Target, a bacteriohemerythrin: MTYNEKIISMNNDLLDHQHKELFEISKKLSLMNQRHVGTKELKIVLRELLIMINRHFSDEEAFMREIEYPYINHHTRIHRKIILEIEEIIISEAKFVNIMTEKLNLVVQDFIFKHTAKEDSKIVKYYEEKFKK

Starting binder, a nanobody: QVQLQESGGGLVQAGGSLRLSCAASGSLDDVLLVGWYRQAPGKQRELLASISLVDMTNYADSVKDRFTISRDNAKNTVYLQINSLKPEDTAVYYCNSLTFSDDFGLEDYWGQGTQVTVSS

Predicted starting complex, target first:
Amino acid sequence: MTYNEKIISMNNDLLDHQHKELFEISKKLSLMNQRHVGTKELKIVLRELLIMINRHFSDEEAFMREIEYPYINHHTRIHRKIILEIEEIIISEAKFVNIMTEKLNLVVQDFIFKHTAKEDSKIVKYYEEKFKK
Amino acid sequence: QVQLQESGGGLVQAGGSLRLSCAASGSLDDVLLVGWYRQAPGKQRELLASISLVDMTNYADSVKDRFTISRDNAKNTVYLQINSLKPEDTAVYYCNSLTFSDDFGLEDYWGQGTQVTVSS
Repeated sequence: MTYNEKIISMNNDLLDHQHKELFEISKKLSLMNQRHVGTKELKIVLRELLIMINRHFSDEEAFMREIEYPYINHHTRIHRKIILEIEEIIISEAKFVNIMTEKLNLVVQDFIFKHTAKEDSKIVKYYEEKFKK
Repeated sequence: QVQLQESGGGLVQAGGSLRLSCAASGSLDDVLLVGWYRQAPGKQRELLASISLVDMTNYADSVKDRFTISRDNAKNTVYLQINSLKPEDTAVYYCNSLTFSDDFGLEDYWGQGTQVTVSS
């Protein structure tokens, strides 16, 4: 299965691009588990992940505010839980890089495929009902 | 090798505030995550707040509206502002850095701790 076959469009070019970038980061995490990874490469990928997840959640929350999405507080709490899960994996698996990157990849994949289908789709539906009539 | 030194603790009345500092011996550029923890006598150590190398912050629910973590890279220092202090906040406060190592990914470093005592 490819990115395009699994991921809904937010009808927002910035947010859709960020989902694609997170998918590319997920691929990097997956490949790191298959080979020896130096500290420099680990730093680059973890920095990319933290930058993109933080930026994406901030931009998505701004979009929800712009359209006055009524369930923004619930959605924001889900984002906070994902960020906390990422942090807990990093802390708990700090000495076991292959386990850390595997667990982080699972979180990013669950976000890209499951969260977007379940939660982001509700934002899209609300937007279309409010603005595309 | 990173050495951490906490400061700013002390005795304060309930409702008061303190600013805790965690000074690092070197650059924070290789530090992925700095966390502030506390441990009261007879209790497990708990994570209160964290700040990442990209300034992403997280807080424990118990302190999220009262505590603020921040970073000053020019001074290689991470701060914890602790407001509206309660007697139950009495503990030793520790900072921890999770730092990229030349050899093996990530290593954690701990400071010695600073005592915060909140009188009723």

The site is a largely helical surface where the target's greasy L50, I51, I83 and I91 lie among charged residues such as K43, R47 and E87. All three nanobody CDR loops reach it, and numbering runs sequentially along each chain. Every complex here is a model, so each binding outcome is a prediction rather than a measurement.

## Round 1: positions 58 and 100

Binder N58 touches target L84 and hydrogen-bonds to E87, while F100 rests on target T39, L42, K43 and L46. What do N58→V and F100→Y do? The modelled interface deteriorates sharply, with no reliable pose. Valine cannot hydrogen-bond through its side chain and tyrosine adds a hydroxyl, but either could be responsible.

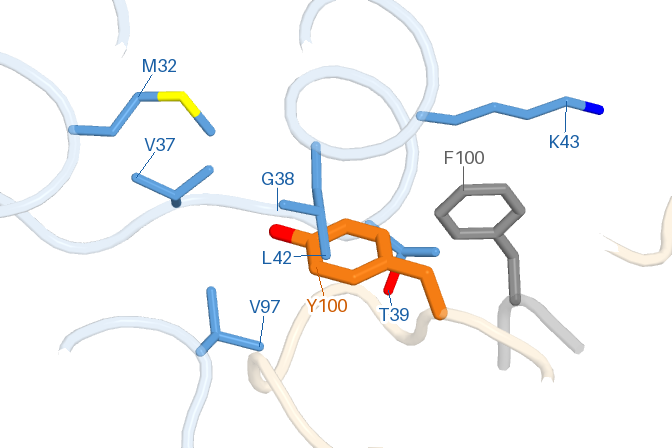
F100→Y laid onto the earlier pose near target T39, L42 and K43, with the old side chain gray, the new one orange and target residues blue. In every panel, a dashed line is a polar contact in that particular model; only those that persist from model to model count as bonds in the text.

## Round 2: positions 50 and 54

How do S50→Y and V54→H fare, where serine hydrogen-bonds to target E87 and valine meets target L50 and I51? The variant scores far below the working design, and its placement is uncertain. Either larger ring may crowd the interface.

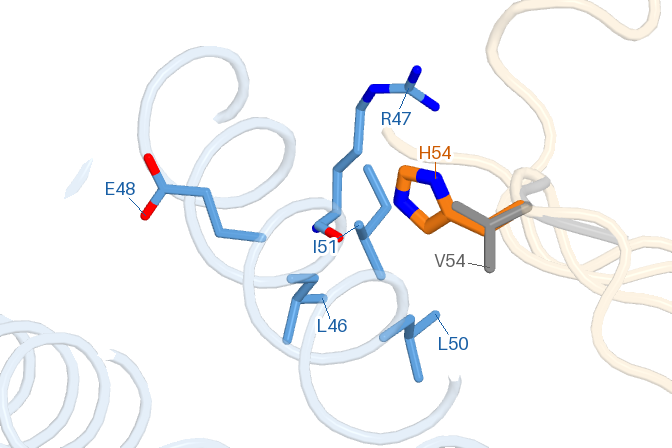
V54→H laid onto the earlier pose beside target L50 and I51.

## Round 3: position 58

What about N58→H alone, replacing the asparagine against target L84 and E87? The modelled interaction gets much weaker. Histidine keeps L84 but loses E87, suggesting that the compact, polar amide fits this spot better.

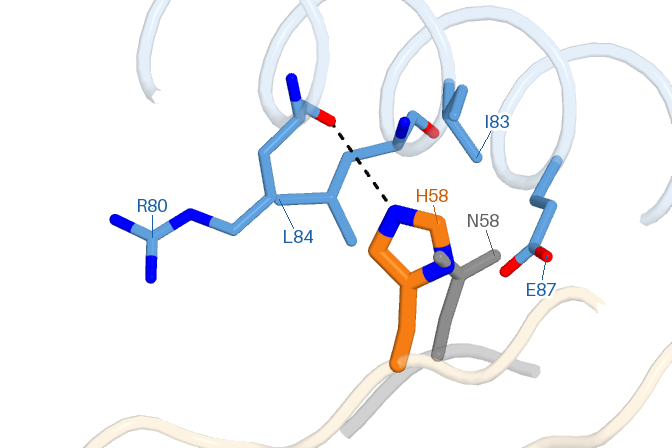
N58→H among target R80, I83, L84 and E87.

## Round 4: positions 30 and 100

D30 forms a salt bridge with target K43, which F100 also touches along with T39, L42 and L46. What follows from D30→S and F100→L? The design scores far lower and finds no convincing pose. Losing the charge, the aromatic ring or both could explain it.

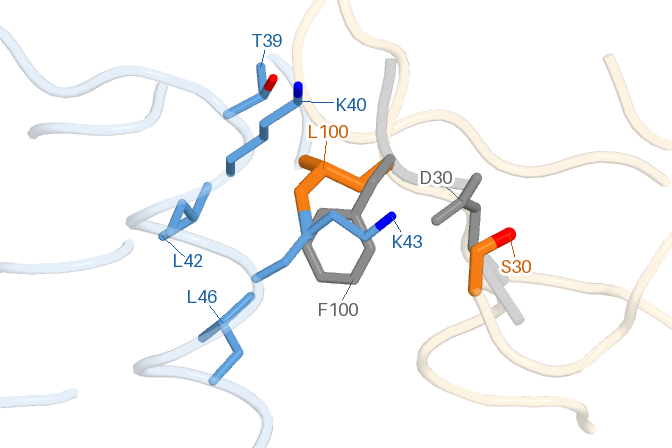
F100→L and D30→S near target T39, K43 and L46.

## Round 5: position 98

L98 in CDR3 nestles against target I91 and A94. How does L98→Q compare? The modelled interface deteriorates badly. Glutamine only grazes I91 and the binder shifts, probably because a polar amide is a poor partner for this nonpolar patch.

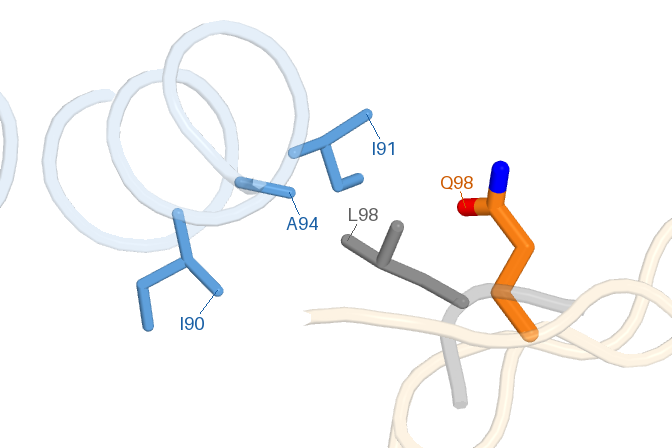
L98→Q beside target I90, I91 and A94.

## Round 6: position 54

What happens with V54→I, which adds a carbon to the side chain against target L50 and I51? The modelled interaction gets stronger, and I54 joins the working design. Isoleucine keeps the same partners and may fill the space more snugly, although binder G105 loses its backbone hydrogen bond to target T39.

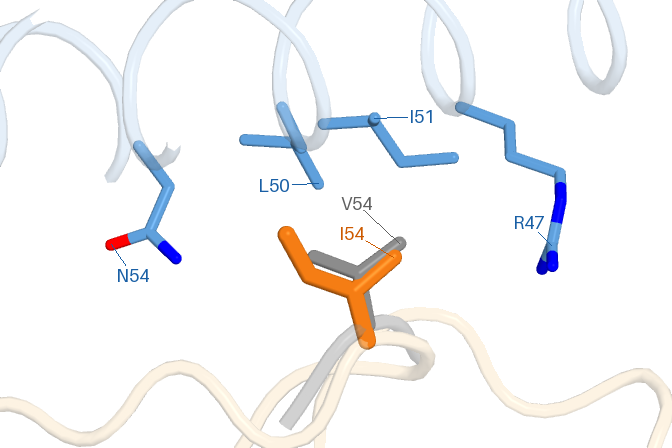
V54→I next to target L50 and I51.

## Round 7: position 29

D29 now only brushes target K43. Does D29→F make a difference? It scores far below the working design, leaving no dependable pose. So light a contact does not explain the drop, though aspartate may suit the nearby positive charge or the loop's shape.

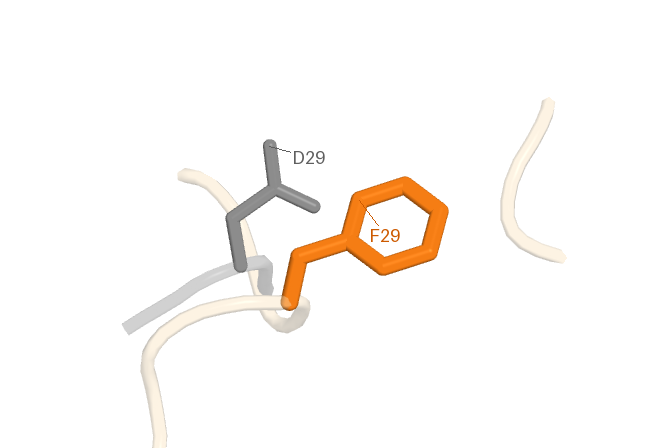
D29→F laid onto the earlier pose, with no target residue close enough to draw.

## Round 8: positions 52 and 106

S52 hardly reaches target L50, and L106 sits on target A94. Where do S52→I and L106→I lead? The modelled interface improves, and both substitutions are carried forward.

I52 lies against target E87 and I90, while I106 covers A94, V97 and M100. Binder L33 also gains I90, although I54 leaves L50 and I51, and N58 loses its hydrogen bond to E87. Broader hydrophobic burial probably outweighs those losses, but this round cannot divide the credit.

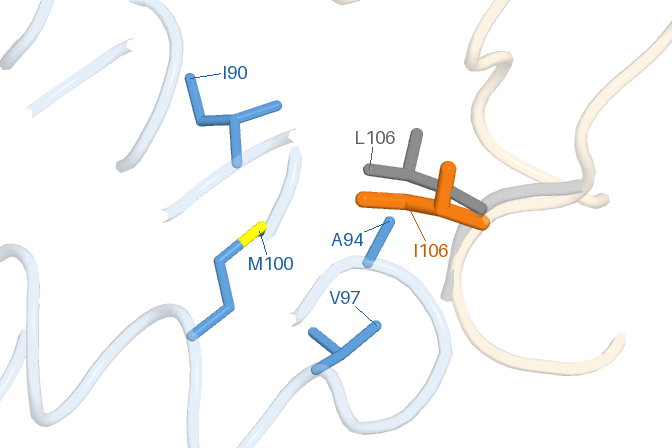
L106→I among target I90, A94, V97 and M100.

## Round 9: positions 53 and 106

L53 spans target R47, L50 and I51, and I106 spans target A94, V97 and M100. What if the isomers trade places, through L53→I and I106→L? The modelled interaction weakens greatly. I53 keeps only R47, L106 misses V97, and binder L33 and I52 both leave target I90. Where a side chain branches appears to matter, even at equal size.

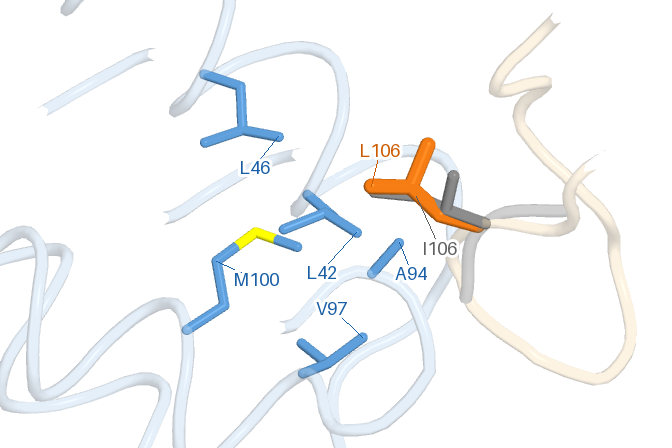
I106→L near target A94, V97 and M100.

## Round 10: position 101

S101 makes only glancing contact with target T39. What does S101→L bring? The design scores about level with the working design, which keeps its serine. Leucine also just skims T39, so it probably finds little to bury.

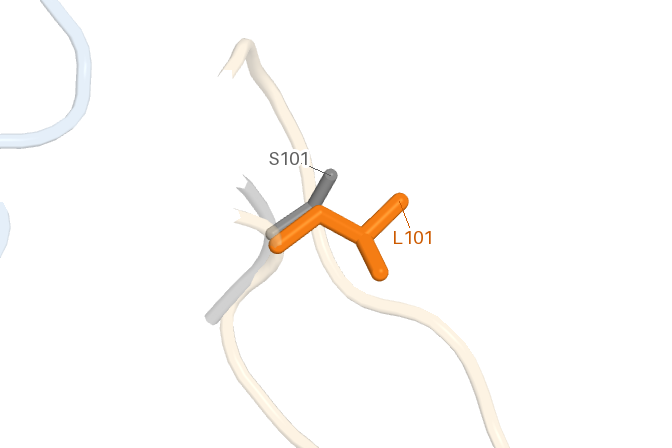
S101→L, with no target residue near enough to show.

## Round 11: positions 53 and 106

How does L53→S, at the contact with target R47, L50 and I51, combine with I106→L, at target A94, V97 and M100? The modelled interface deteriorates markedly. Serine has no lasting partner and L106 retains only A94. Thinner hydrophobic cover at both spots is the likely cause.

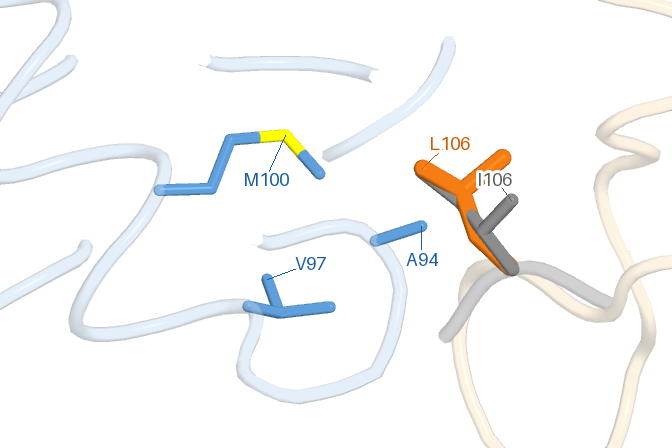
I106→L beside target A94, V97 and M100.

## Round 12: position 53

And L53→I by itself, replacing the leucine on target R47, L50 and I51? It scores below the working design. I53 meets target K43 instead, and binder L33 and I52 again leave I90, so leucine's shape seems to help seat the loop. The drop is smaller than in round 9, suggesting that I106 contributes in its own right.

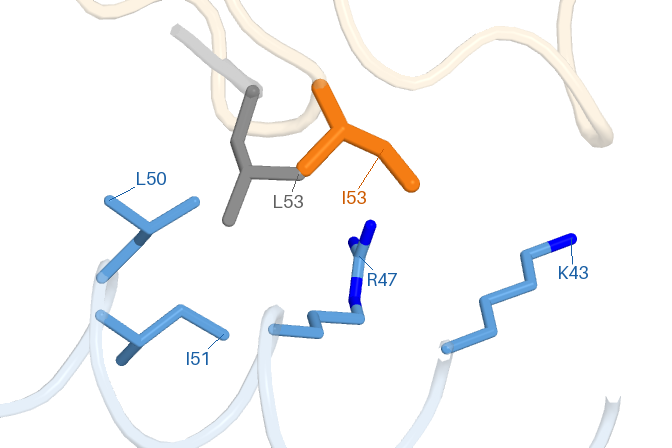
L53→I among target K43, R47, L50 and I51.

## Round 13: positions 50 and 53

S50 hydrogen-bonds to target E87, and L53 lies across target R47, L50 and I51. What comes of S50→N with L53→M? The modelled interaction is much weaker. N50 trades E87 for I91, M53 trades I51 for L46, and binder L33 and I52 lose I90 once more. Either substitution may unsettle CDR2.

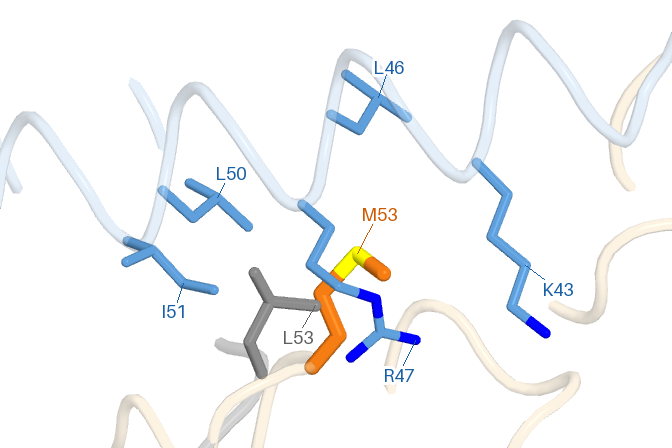
L53→M near target L46, R47, L50 and I51.

## Round 14: positions 52 and 98

I52 touches target E87 and I90, while L98 touches target I90, I91 and A94. How do I52→L and L98→M perform? The modelled interface deteriorates. L52 contacts target L50 instead, and M98 lets go of A94. Both remain hydrophobic, which points to shape, though their effects cannot be separated.

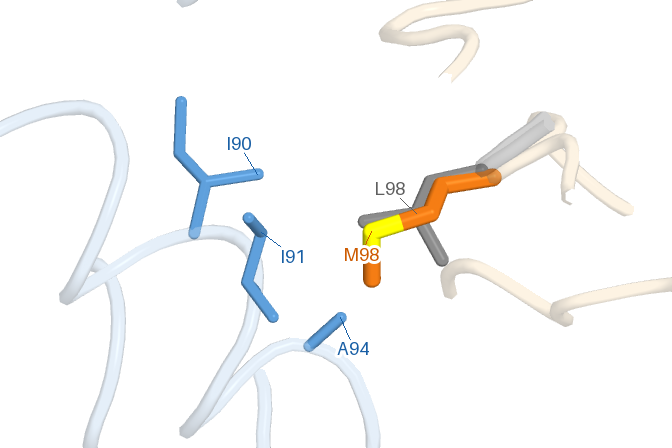
L98→M against target I90, I91 and A94.

## Round 15: positions 32 and 33

In CDR1, L32 covers target I90 and M100, and L33 covers target I90 and I91. What is the effect of L32→N and L33→V? The pair scores far below the working design. N32 makes no stable contact and V33 keeps only I91. Binder D29 gains salt bridges to target K43 and R47 as D30 loses its own, apparently too little to offset the lost packing.

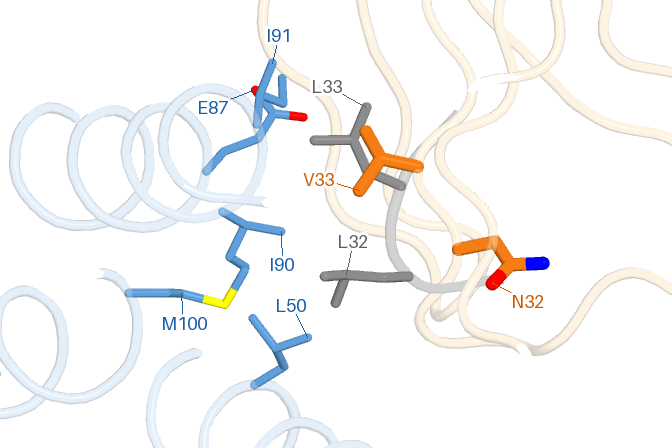
L32→N and L33→V near target I90, I91 and M100.

## Round 16: positions 52 and 106

I52 sits by target E87 and I90, and I106 by target A94, V97 and M100. What results from I52→R and I106→L? The modelled interaction gets far weaker, and no trustworthy pose emerges. Arginine could in principle pair with E87 but may be too long and polar beside I90, and the change at 106 may share the blame.

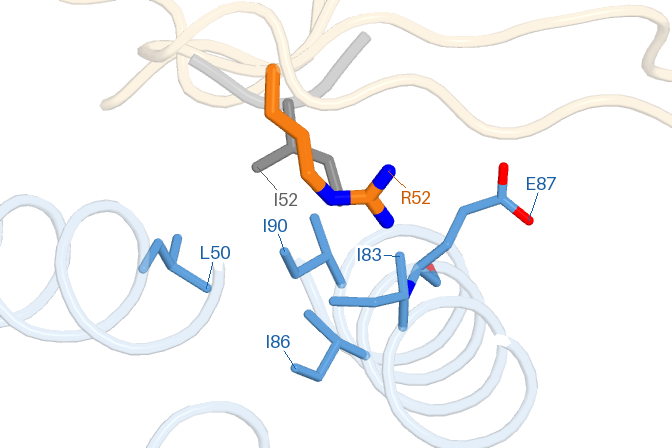
I52→R laid onto the earlier pose near target E87 and I90.

## What the target wants

The best design comes from round 8 and carries S52→I, V54→I and L106→I. It scores above the start, with a confidently predicted interface.

Its sequence: QVQLQESGGGLVQAGGSLRLSCAASGSLDDVLLVGWYRQAPGKQRELLASIILIDMTNYADSVKDRFTISRDNAKNTVYLQINSLKPEDTAVYYCNSLTFSDDFGIEDYWGQGTQVTVSS

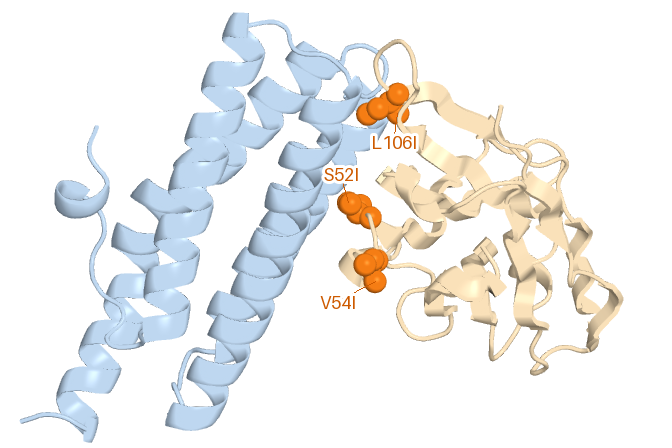
The final complex, with the target pale blue, the binder pale orange and the side chains that differ from the start as orange spheres.

The predictions favor closely fitted aliphatic side chains. Binder L32, L33, I52 and L98 surround target I90, I106 covers target A94, V97 and M100, and L53 spans target R47, L50 and I51. Isoleucine also beats valine at 54, though its direct contacts fade in the final model.

Around this core, the models favor keeping binder D29 and D30 by target K43, aromatic F100 on T39, K43 and L46, small polar S50 at E87, and N58 by R80, I83 and E87. Several of these were tested only in pairs, so their individual importance is uncertain.

The changes to avoid, by these predictions, are polar residues on the greasy patches and new rings at 29 or 58. Extra bulk at 101 brings no modelled gain, and leucine and isoleucine should not be treated as interchangeable.